# Mutations in an antibody Fv against a STAS domain-containing protein

The target was a STAS domain-containing protein from Micromonosporaceae.

Target sequence, possibly a single domain of the protein: MRSSVLEVSTSPDGSVVIHPHGSVGPDRAVELQQLIVHTVRRVRPLRLIVDLADVHDLDPINLGSVAAACDLGDDHQVAVFLDNPNGSLARRLTAAGVPTQRVRVQ

Starting Fv, with heavy (H:) and light (L:) chains each numbered sequentially: VH: QVQLVQSGAEVKKPGASVKVSCKAFGYTFTSYYIHWVRQAPGQGLEWVGWIKPANGGTNYAQKFQGRVTMTRDTSISTAYMELSRLRSDDTAVYYCARFEQLLIRLGIWGQGTMVTVSS VL: DIQMTQSPSSVSASVGDRVTIACRASESISSGLNWYQQRPGKAPQLLIYAAKYLHSGVPSRFSGSGSGTDFTLTINSLQPEDFATYYCQQLYSLPFTFGGGTKLEIK

This is the structural model for those sequences.
Amino acid sequence: MRSSVLEVSTSPDGSVVIHPHGSVGPDRAVELQQLIVHTVRRVRPLRLIVDLADVHDLDPINLGSVAAACDLGDDHQVAVFLDNPNGSLARRLTAAGVPTQRVRVQ
Amino acid sequence: QVQLVQSGAEVKKPGASVKVSCKAFGYTFTSYYIHWVRQAPGQGLEWVGWIKPANGGTNYAQKFQGRVTMTRDTSISTAYMELSRLRSDDTAVYYCARFEQLLIRLGIWGQGTMVTVSS
Amino acid sequence: DIQMTQSPSSVSASVGDRVTIACRASESISSGLNWYQQRPGKAPQLLIYAAKYLHSGVPSRFSGSGSGTDFTLTINSLQPEDFATYYCQQLYSLPFTFGGGTKLEIK
């Protein structure tokens, strides 16, 4: 059995990576939002990556938090990237205001 | 109190342009997107586009691409929508609305601006 | 574009009635749906966001349900102020499209 987990790591280049697994439902919304805000405002890496490779769907609240991360990062000199969303998530992120250059396929 | 207040009604001839304003009160203007939605008399609602006041970024419905320009002046917390080369089927009430990205919702609407295009 | 189909286009009801309004999306929109109330001559007002959450100040007699393509707005125990036109809107992908509206009239 695999649970929905918000893994955090640091890559060799110093980027912080948030890697959600499974279905990220509304029960994780506060945790995800707090993690993003903490990383951008307190840790302040040059780059924050939210790796969506293992995410099938996000409810609207979690989608909003992920989409807002890019604008929050711009305000705090943190380059935020949203990596490997499926096609549906990529469309939803763009519709929520995420610039296309922040959405990457890796 | 949070509100959006729009400019007054306009009467225009075909081929002219109109610029509608939307002034924000009671919140940080640059923290939320402004969407524009129109409603022709007796008809439903049609999304025109959005502007991101923090940086001026925009997205327009394809139908309006090339005729609509959305701008803002952050010093007076005001968004603008300009529609050019007006034609009679542009007659509508034009609304601005505040988009909350975190909740994916349009929670606050302006009162609307009637634009009438007639010869 | 994602098309939103509302039914019925109009409904007549009495104060105290329960009314259900449907909205169908042409493709899945997950829970990315809002409901609005518009009284004659007024701007739309948000009732429900993300398919089921009540907006601030909206009475609990309003409820929303659904996910995917099929959504409903339910008004329990209609009040005089509820006679208005109701719109759904998808906020799943651009352009954000609205349903055609449902006019709720006094019987």
């Amino acid at each position: 059995m695999r649970s929905s987990v918000l893994e955090v790591s640091t890559s060799p280049d110093g980027s912080v990576v948030i890697h959600p697994h499974g279905s990220v439902g509304p029960d994780r919304a506060v945790e995800l939002q707090q993690l993003i805000v903490h990383t951008v405002r307190r840790v302040r890496p040059l780059r924050l990556i939210v790796d969506l490779a293992d995410v099938h769907d996000l409810d609207p609240i979690n989608l909003g938090s992920v989409a807002a991360a890019c604008d929050l990062g711009d305000d705090h000199q943190v380059a935020v990237f949203l990596d490997n969303p499926n096609g549906s998530l990529a469309r939803r992120l763009t519709a929520a205001g995420v610039p296309t250059q922040r959405v990457r396929v890796q | 109190q949070v509100q959006l207040v729009q400019s007054g009604a306009e009467v225009k001839k075909p081929g002219a342009s109109v610029k509608v304003s939307c002034k924000a009160f009671g919140y940080t203007f640059t923290s939320y997107y402004i969407h524009w939605v129109r409603q022709a008399p007796g008809q439903g609602l049609e999304w025109v586009g959005w502007i991101k006041p923090a940086n001026g970024g925009t997205n327009y419905a394809q139908k309006f691409q090339g005729r609509v320009t959305m701008t803002r002046d952050t010093s007076i917390s005001t968004a603008y929508m300009e529609l050019s080369r007006l034609r009679s089927d542009d007659t509508a009430v034009y609304y601005c609305a505040r988009f909350e990205q975190l909740l994916i919702r349009l929670g606050i609407w302006g009162q609307g601006t009637m634009v009438t295009v007639s010869s | 574009d994602i098309q939103m189909t509302q039914s019925p286009s109009s409904v007549s009801a009495s104060v105290g009635d329960r009314v259900t309004i449907a909205c169908r999306a042409s493709e899945s929109i997950s829970s990315g749906l809002n409901w609005y109330q518009q009284r004659p001559g007024k701007a739309p007002q948000l009732l429900i966001y993300a398919a089921k959450y009540l907006h601030s100040g909206v009475p609990s007699r309003f409820s929303g349900s659904g996910s995917g393509t099929d959504f409903t707005l339910t008004i329990n125990s209609l009040q005089p102020e509820d006679f208005a036109t109701y719109y759904c809107q998808q906020l799943y992908s651009l352009p954000f499209t609205f349903g055609g509206g449902t006019k709720l009239e006094i019987k």

All structures and outcomes here came from a structure prediction model, and none was tested experimentally.

## The light chain at target Arg91

The first step mutated L:glutamate 27 to aspartate in CDR-L1, where the glutamate formed a salt bridge with target Arg91. Predicted binding was far weaker than for the starting design, which remained the reference, the best design so far. No reliable pose emerged. Aspartate keeps the charge but is one methylene shorter, so it may have lacked the reach.

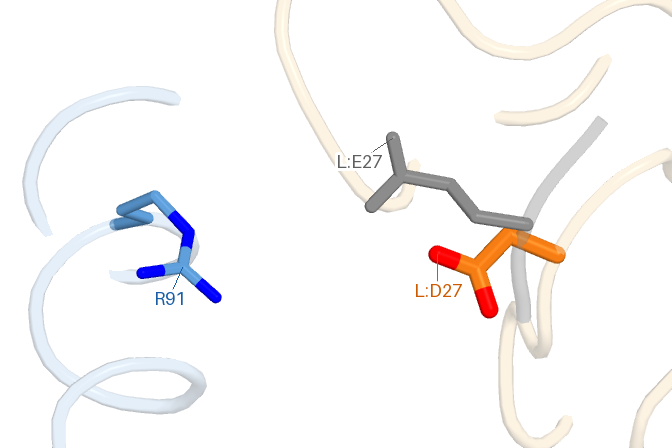
L:glutamate 27 to aspartate beside target Arg91, with the old side chain gray, the new one orange and the target blue. Each close-up shows one of several predicted models, with close polar atoms joined by dashes; the discussion ignores those that don't recur across predictions.

## CDR-H3 and its neighbors

The next step combined H:glutamine 101 to leucine with H:leucine 102 to serine, both in CDR-H3. The glutamine lay against target Ala67 and Ala68 and hydrogen-bonded to the backbone of Ala96, while H:Leu102 also touched Ala68. The pair was predicted to be strongly deleterious. With the Fv's placement uncertain and two residues changed, the cause could not be assigned.

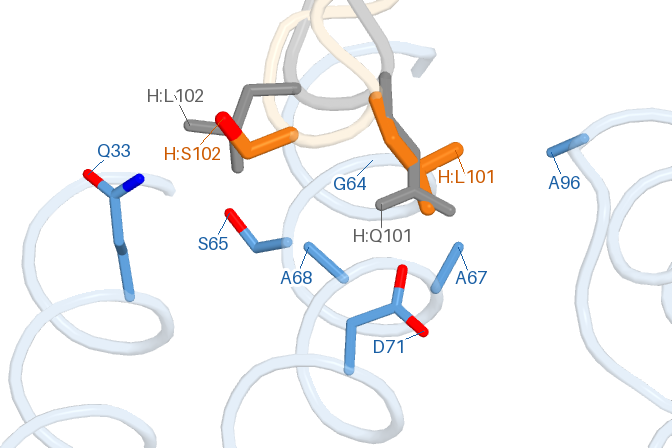
H:glutamine 101 to leucine and H:leucine 102 to serine, near target Ala67, Ala68 and Ala96.

H:glutamine 101 to leucine was then paired with H:tyrosine 33 to phenylalanine. This CDR-H1 tyrosine rested on target Gly97 and hydrogen-bonded to its backbone. Predicted binding was again much weaker, with no dependable model of the complex. Each mutation removed a group that bonded to the target backbone, but their effects could not be separated.

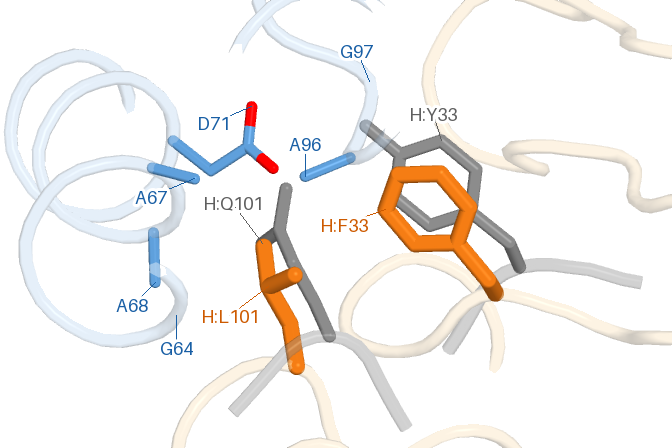
H:glutamine 101 to leucine and H:tyrosine 33 to phenylalanine, with target Ala67, Ala68, Ala96 and Gly97.

Another step changed H:leucine 103 to tryptophan and L:phenylalanine 96 to lysine. The leucine only grazed target Ile61, whereas the phenylalanine, in CDR-L3, packed against target Ala95. Together they were predicted to be highly deleterious, and the Fv could not be placed with confidence. The indole may have been too bulky, or the lysine's charge ill suited to a nonpolar contact.

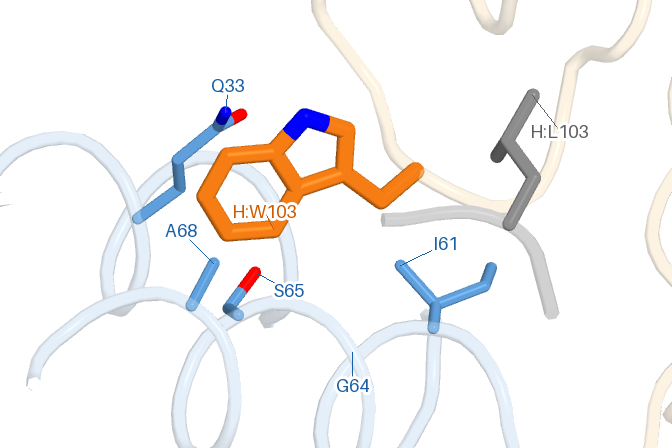
H:leucine 103 to tryptophan, with target Ile61, Gly64 and Ser65.

Next, H:glutamine 101 to leucine was made alone, at the residue linking target Ala67 and Ala68 to Ala96. It sufficed to make predicted binding far weaker and the pose uncertain, so it could account for both earlier pairs that contained it. Leucine cannot form the amide's hydrogen bond, and its branched end may also have fitted poorly.

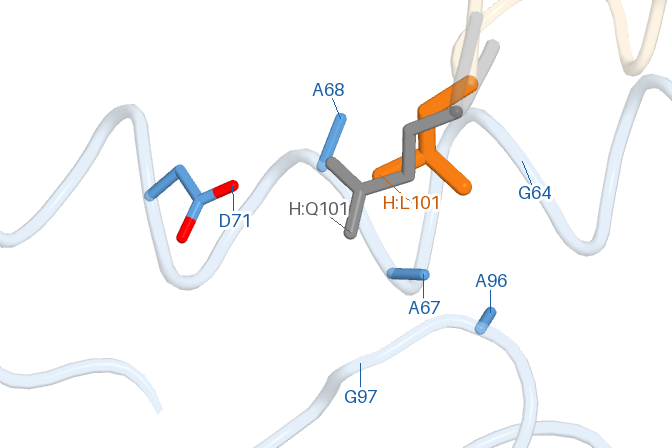
H:glutamine 101 to leucine among target Ala67, Ala68 and Ala96.

## CDR-H2 and accompanying light-chain positions

In CDR-H2, mutating H:lysine 52 to tyrosine replaced a residue that lay against target Asp71 and formed a salt bridge with it. The mutation was predicted to be strongly deleterious and gave no trustworthy pose. A neutral ring was probably a poor substitute for a flexible cation beside that carboxylate.

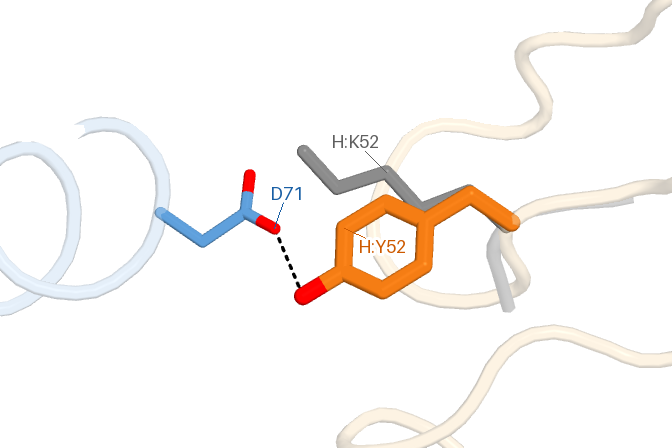
H:lysine 52 to tyrosine beside target Asp71.

The following step combined H:lysine 52 to asparagine with L:phenylalanine 96 to tyrosine, at the contacts with target Asp71 and Ala95 respectively. Predicted binding was far weaker, and the arrangement of the complex was unclear. Loss of the positive charge would explain both replacements of H:Lys52, although here the added hydroxyl near Ala95 could have contributed.

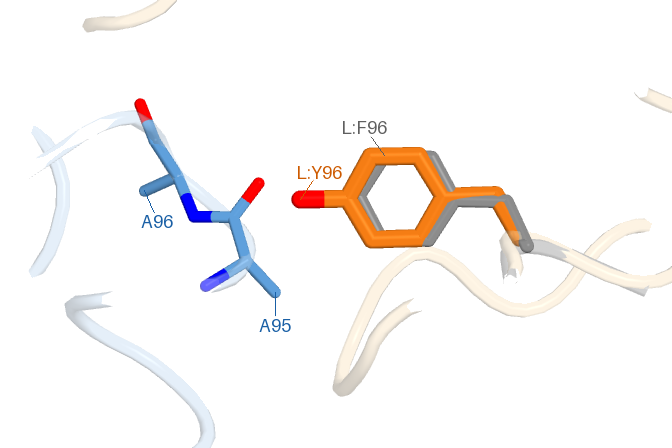
L:phenylalanine 96 to tyrosine, overlaid on the reference pose, with target Ala95 and Ala96.

Then came H:alanine 54 to arginine with L:glycine 32 to serine. The CDR-H2 alanine had no consistent target contact, and the CDR-L1 glycine just brushed target Pro60. Predicted binding was much stronger, and this variant became the reference, carrying both mutations forward.

H:Arg54 formed a salt bridge with target Asp75, while L:Ser32 still only brushed Pro60. Elsewhere, H:Leu102 shifted from target Ala68 to Ser65, H:Ile104 gained Leu63, L:Tyr49 gained Ile61, and L:Tyr92 lost a hydrogen bond to Ser88. Asp75 lies one helical turn from Asp71, so a second cation facing this acidic patch was a plausible explanation, though neither mutation was tested alone.

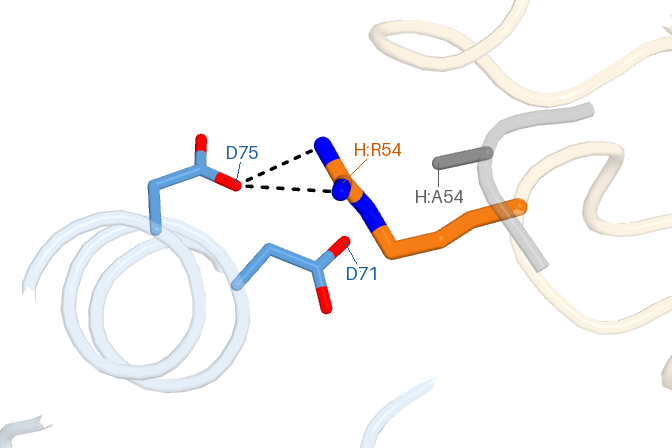
H:alanine 54 to arginine, with target Asp71 and Asp75.

## Along the target helices at Ala68 and Ala95

On this reference, H:glutamine 101 to valine again replaced the side chain that touched target Ala67 and Ala68 and bonded to Ala96. It was predicted to be deleterious. Valine kept the contacts with Ala67 and Ala68 but lost the hydrogen bond, and H:Ile104 lost target Leu63. Nonpolar contact alone apparently could not stand in for the amide.

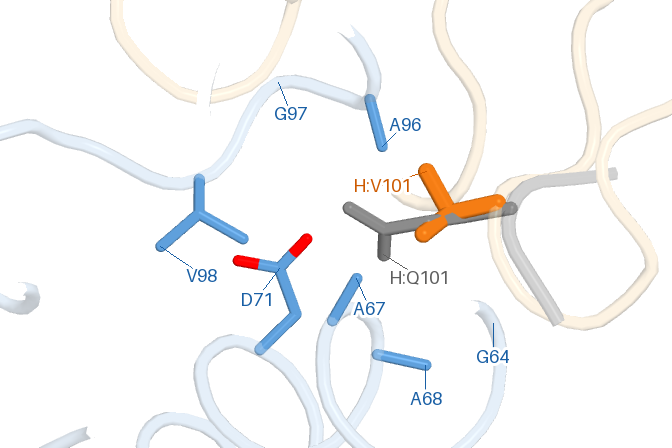
H:glutamine 101 to valine, with target Ala67, Ala68 and Ala96.

The next step joined H:arginine 54 to asparagine with L:leucine 94 to proline. The arginine paired with target Asp75, and the CDR-L3 leucine sat against target Ala95. The result was far weaker predicted binding and no credible pose. Asparagine removed the charge, while proline could have distorted the loop or uncovered Ala95; either might have been responsible.

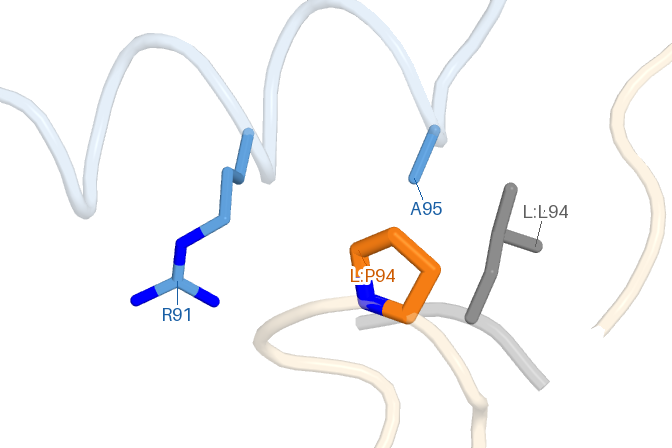
L:leucine 94 to proline near target Arg91 and Ala95.

H:leucine 102 to serine was then tried alone, at a residue that now touched target Gln33 and Ser65. It was predicted to be neutral, and the reference kept leucine. Serine made only glancing contacts with target Ile61, Gly64, Ser65 and Ala68, which suggested that the leucine's packing contributed little.

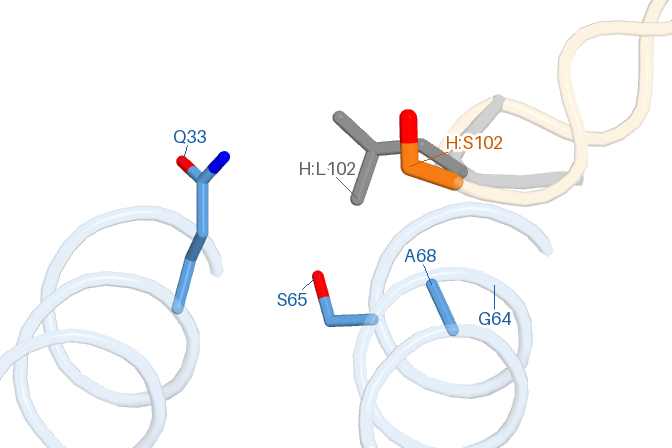
H:leucine 102 to serine, with target Gln33, Gly64, Ser65 and Ala68.

H:glutamine 101 to isoleucine revisited the link between target Ala67, Ala68 and the Ala96 backbone. Predicted binding was weaker. Isoleucine touched all three alanines but made no hydrogen bond; H:Leu102 moved from target Ser65 to Ala68, and H:Leu103 lost contact with Ile61. Leucine, valine and isoleucine had now each fallen short of glutamine, pointing to the missing amide as their shared defect.

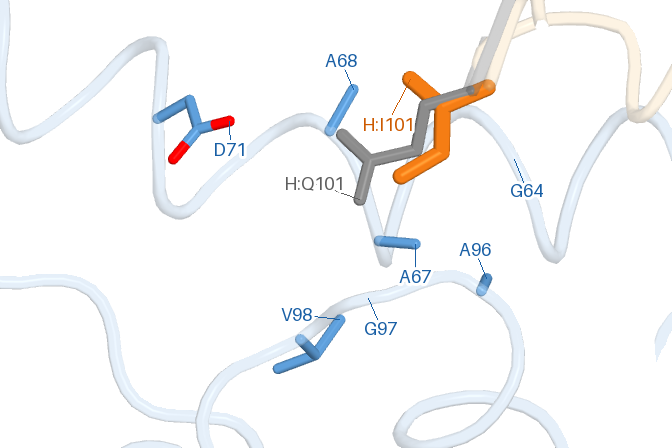
H:glutamine 101 to isoleucine, with target Ala67, Ala68 and Ala96.

## Around target Gly97 and Pro60

One step paired H:tyrosine 33 to tryptophan with L:serine 93 to glutamate. The tyrosine hydrogen-bonded to the backbone of target Gly97, and the CDR-L3 serine scarcely reached target Ala95. This combination was predicted to be strongly deleterious.

Tryptophan lay against target Ala96 and Gly97 without the hydrogen bond, and the glutamate formed a salt bridge with target Arg91. H:Lys52 traded its salt bridge with Asp71 for a bond to the Gly97 backbone, and H:Ile104 lost Leu63. The larger ring may have displaced the lysine, though the glutamate could not be excluded. A new salt bridge evidently did not ensure a net gain.

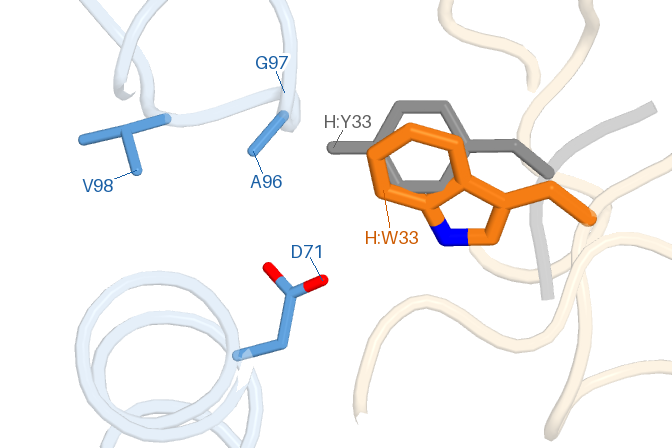
H:tyrosine 33 to tryptophan, with target Asp71, Ala96, Gly97 and Val98.

H:tyrosine 33 to lysine came next, alongside L:serine 30 to tyrosine in CDR-L1. The old residues hydrogen-bonded to target Gly97 and Asp57 respectively. Predicted binding was much weaker, and no pose was secure enough to interpret. Another cation close to H:Lys52, or a large ring beside Asp57, might have been unfavorable.

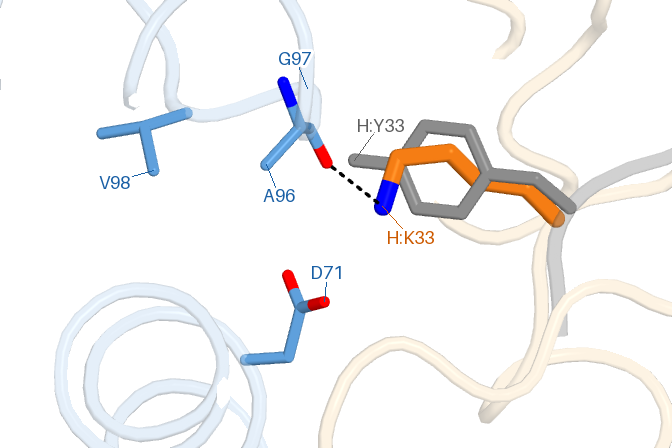
H:tyrosine 33 to lysine, with target Asp71, Ala96, Gly97 and Val98.

In CDR-H3, H:isoleucine 104 to phenylalanine changed a residue nestled against target Pro60, Leu63 and Gly64. The mutation was predicted to be beneficial and entered the reference. The ring kept those contacts and also reached target Ala96; H:Leu102 gained Ala68, while L:Ser31 lost Pro60. Glycine leaves room on a helix surface, and the flat ring probably filled the space between Gly64 and Ala96 more completely.

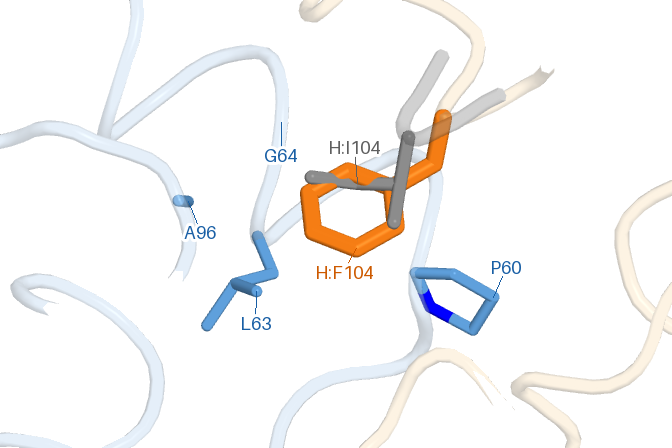
H:isoleucine 104 to phenylalanine among target Pro60, Leu63, Gly64 and Ala96.

The next mutation, H:tyrosine 33 to leucine, replaced the ring and hydroxyl that engaged target Gly97. Predicted binding was stronger, and this variant became the reference. Leucine itself only skimmed target Ala96 and Gly97. Around it, H:Trp50 gained contact with target Ala95, H:Lys52 bonded to the Gly97 backbone while keeping its salt bridge, and H:Arg54 settled against Asp71. H:Gln101 lost contact with Ala67, and L:Ser30 lost its bond to Asp57.

A smaller, uncharged side chain may have let CDR-H2 approach more closely. The tyrosine's hydrogen bond appeared dispensable, so its loss alone was an unlikely explanation for the earlier paired mutations here.

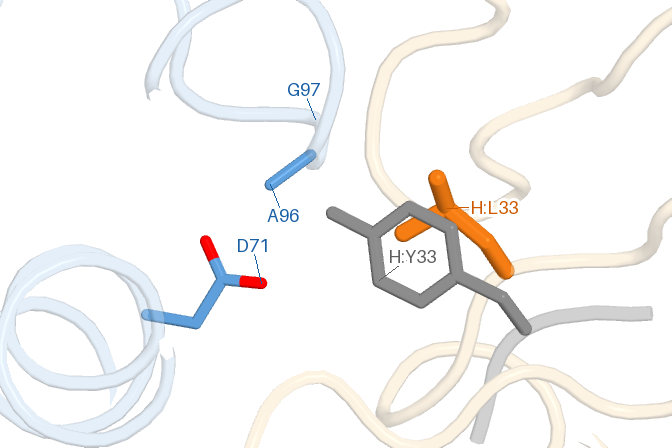
H:tyrosine 33 to leucine, with target Asp71, Ala96 and Gly97.

## The contacts at target Ser65 and Arg92

H:leucine 102 to isoleucine was combined with L:tyrosine 92 to histidine. The leucine touched target Gln33 and Ser65, and the CDR-L3 tyrosine lay against target Arg92. The pair was predicted to be neutral and was not kept. Isoleucine contacted target Ala68 instead, histidine kept the Arg92 contact and added a hydrogen bond to it, and H:Gln101 regained Ala67. Both positions may have been tolerant, although opposing effects could have canceled.

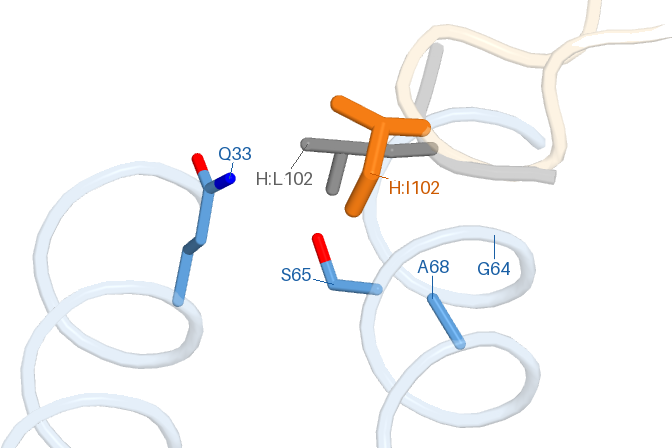
H:leucine 102 to isoleucine, with target Gln33, Gly64, Ser65 and Ala68.

## The whole interface

The best design carried H:tyrosine 33 to leucine, H:alanine 54 to arginine, H:isoleucine 104 to phenylalanine and L:glycine 32 to serine. Its interface was modeled with confidence, and predicted binding was far stronger than at the start.

Final sequence: VH: QVQLVQSGAEVKKPGASVKVSCKAFGYTFTSYLIHWVRQAPGQGLEWVGWIKPRNGGTNYAQKFQGRVTMTRDTSISTAYMELSRLRSDDTAVYYCARFEQLLFRLGIWGQGTMVTVSS VL: DIQMTQSPSSVSASVGDRVTIACRASESISSSLNWYQQRPGKAPQLLIYAAKYLHSGVPSRFSGSGSGTDFTLTINSLQPEDFATYYCQQLYSLPFTFGGGTKLEIK

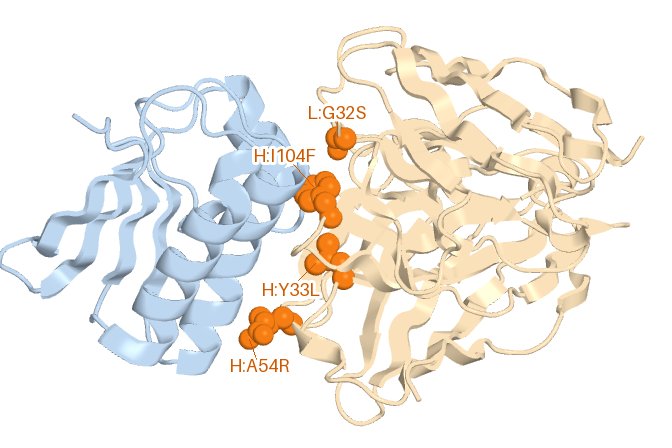
The final complex, with the target pale blue, the binder pale orange and side chains that differ from the start as orange spheres.

The predictions favored cations at H:52 and H:54, where lysine paired with target Asp71 and arginine with both Asp71 and Asp75. They preferred glutamine at H:101, bonded to the Ala96 backbone, and phenylalanine at H:104, spanning Pro60, Leu63, Gly64 and Ala96. At H:33 they favored a medium-sized, nonpolar leucine. H:Trp50, L:Leu94 and L:Phe96 surrounded target Ala95 with hydrophobic side chains, while L:Ser31, L:Ser32, L:Tyr49 and L:Ala50 covered Pro60 and Ile61 in the final model, though none of these was varied alone. H:102 tolerated change.

The predictions argued against aliphatic residues at H:101, removing either CDR-H2 charge, and shortening L:Glu27. Tryptophan or lysine at H:33, tryptophan at H:103, proline at L:94 and more polar residues at L:96 were also suspect, but only on the evidence of paired mutations.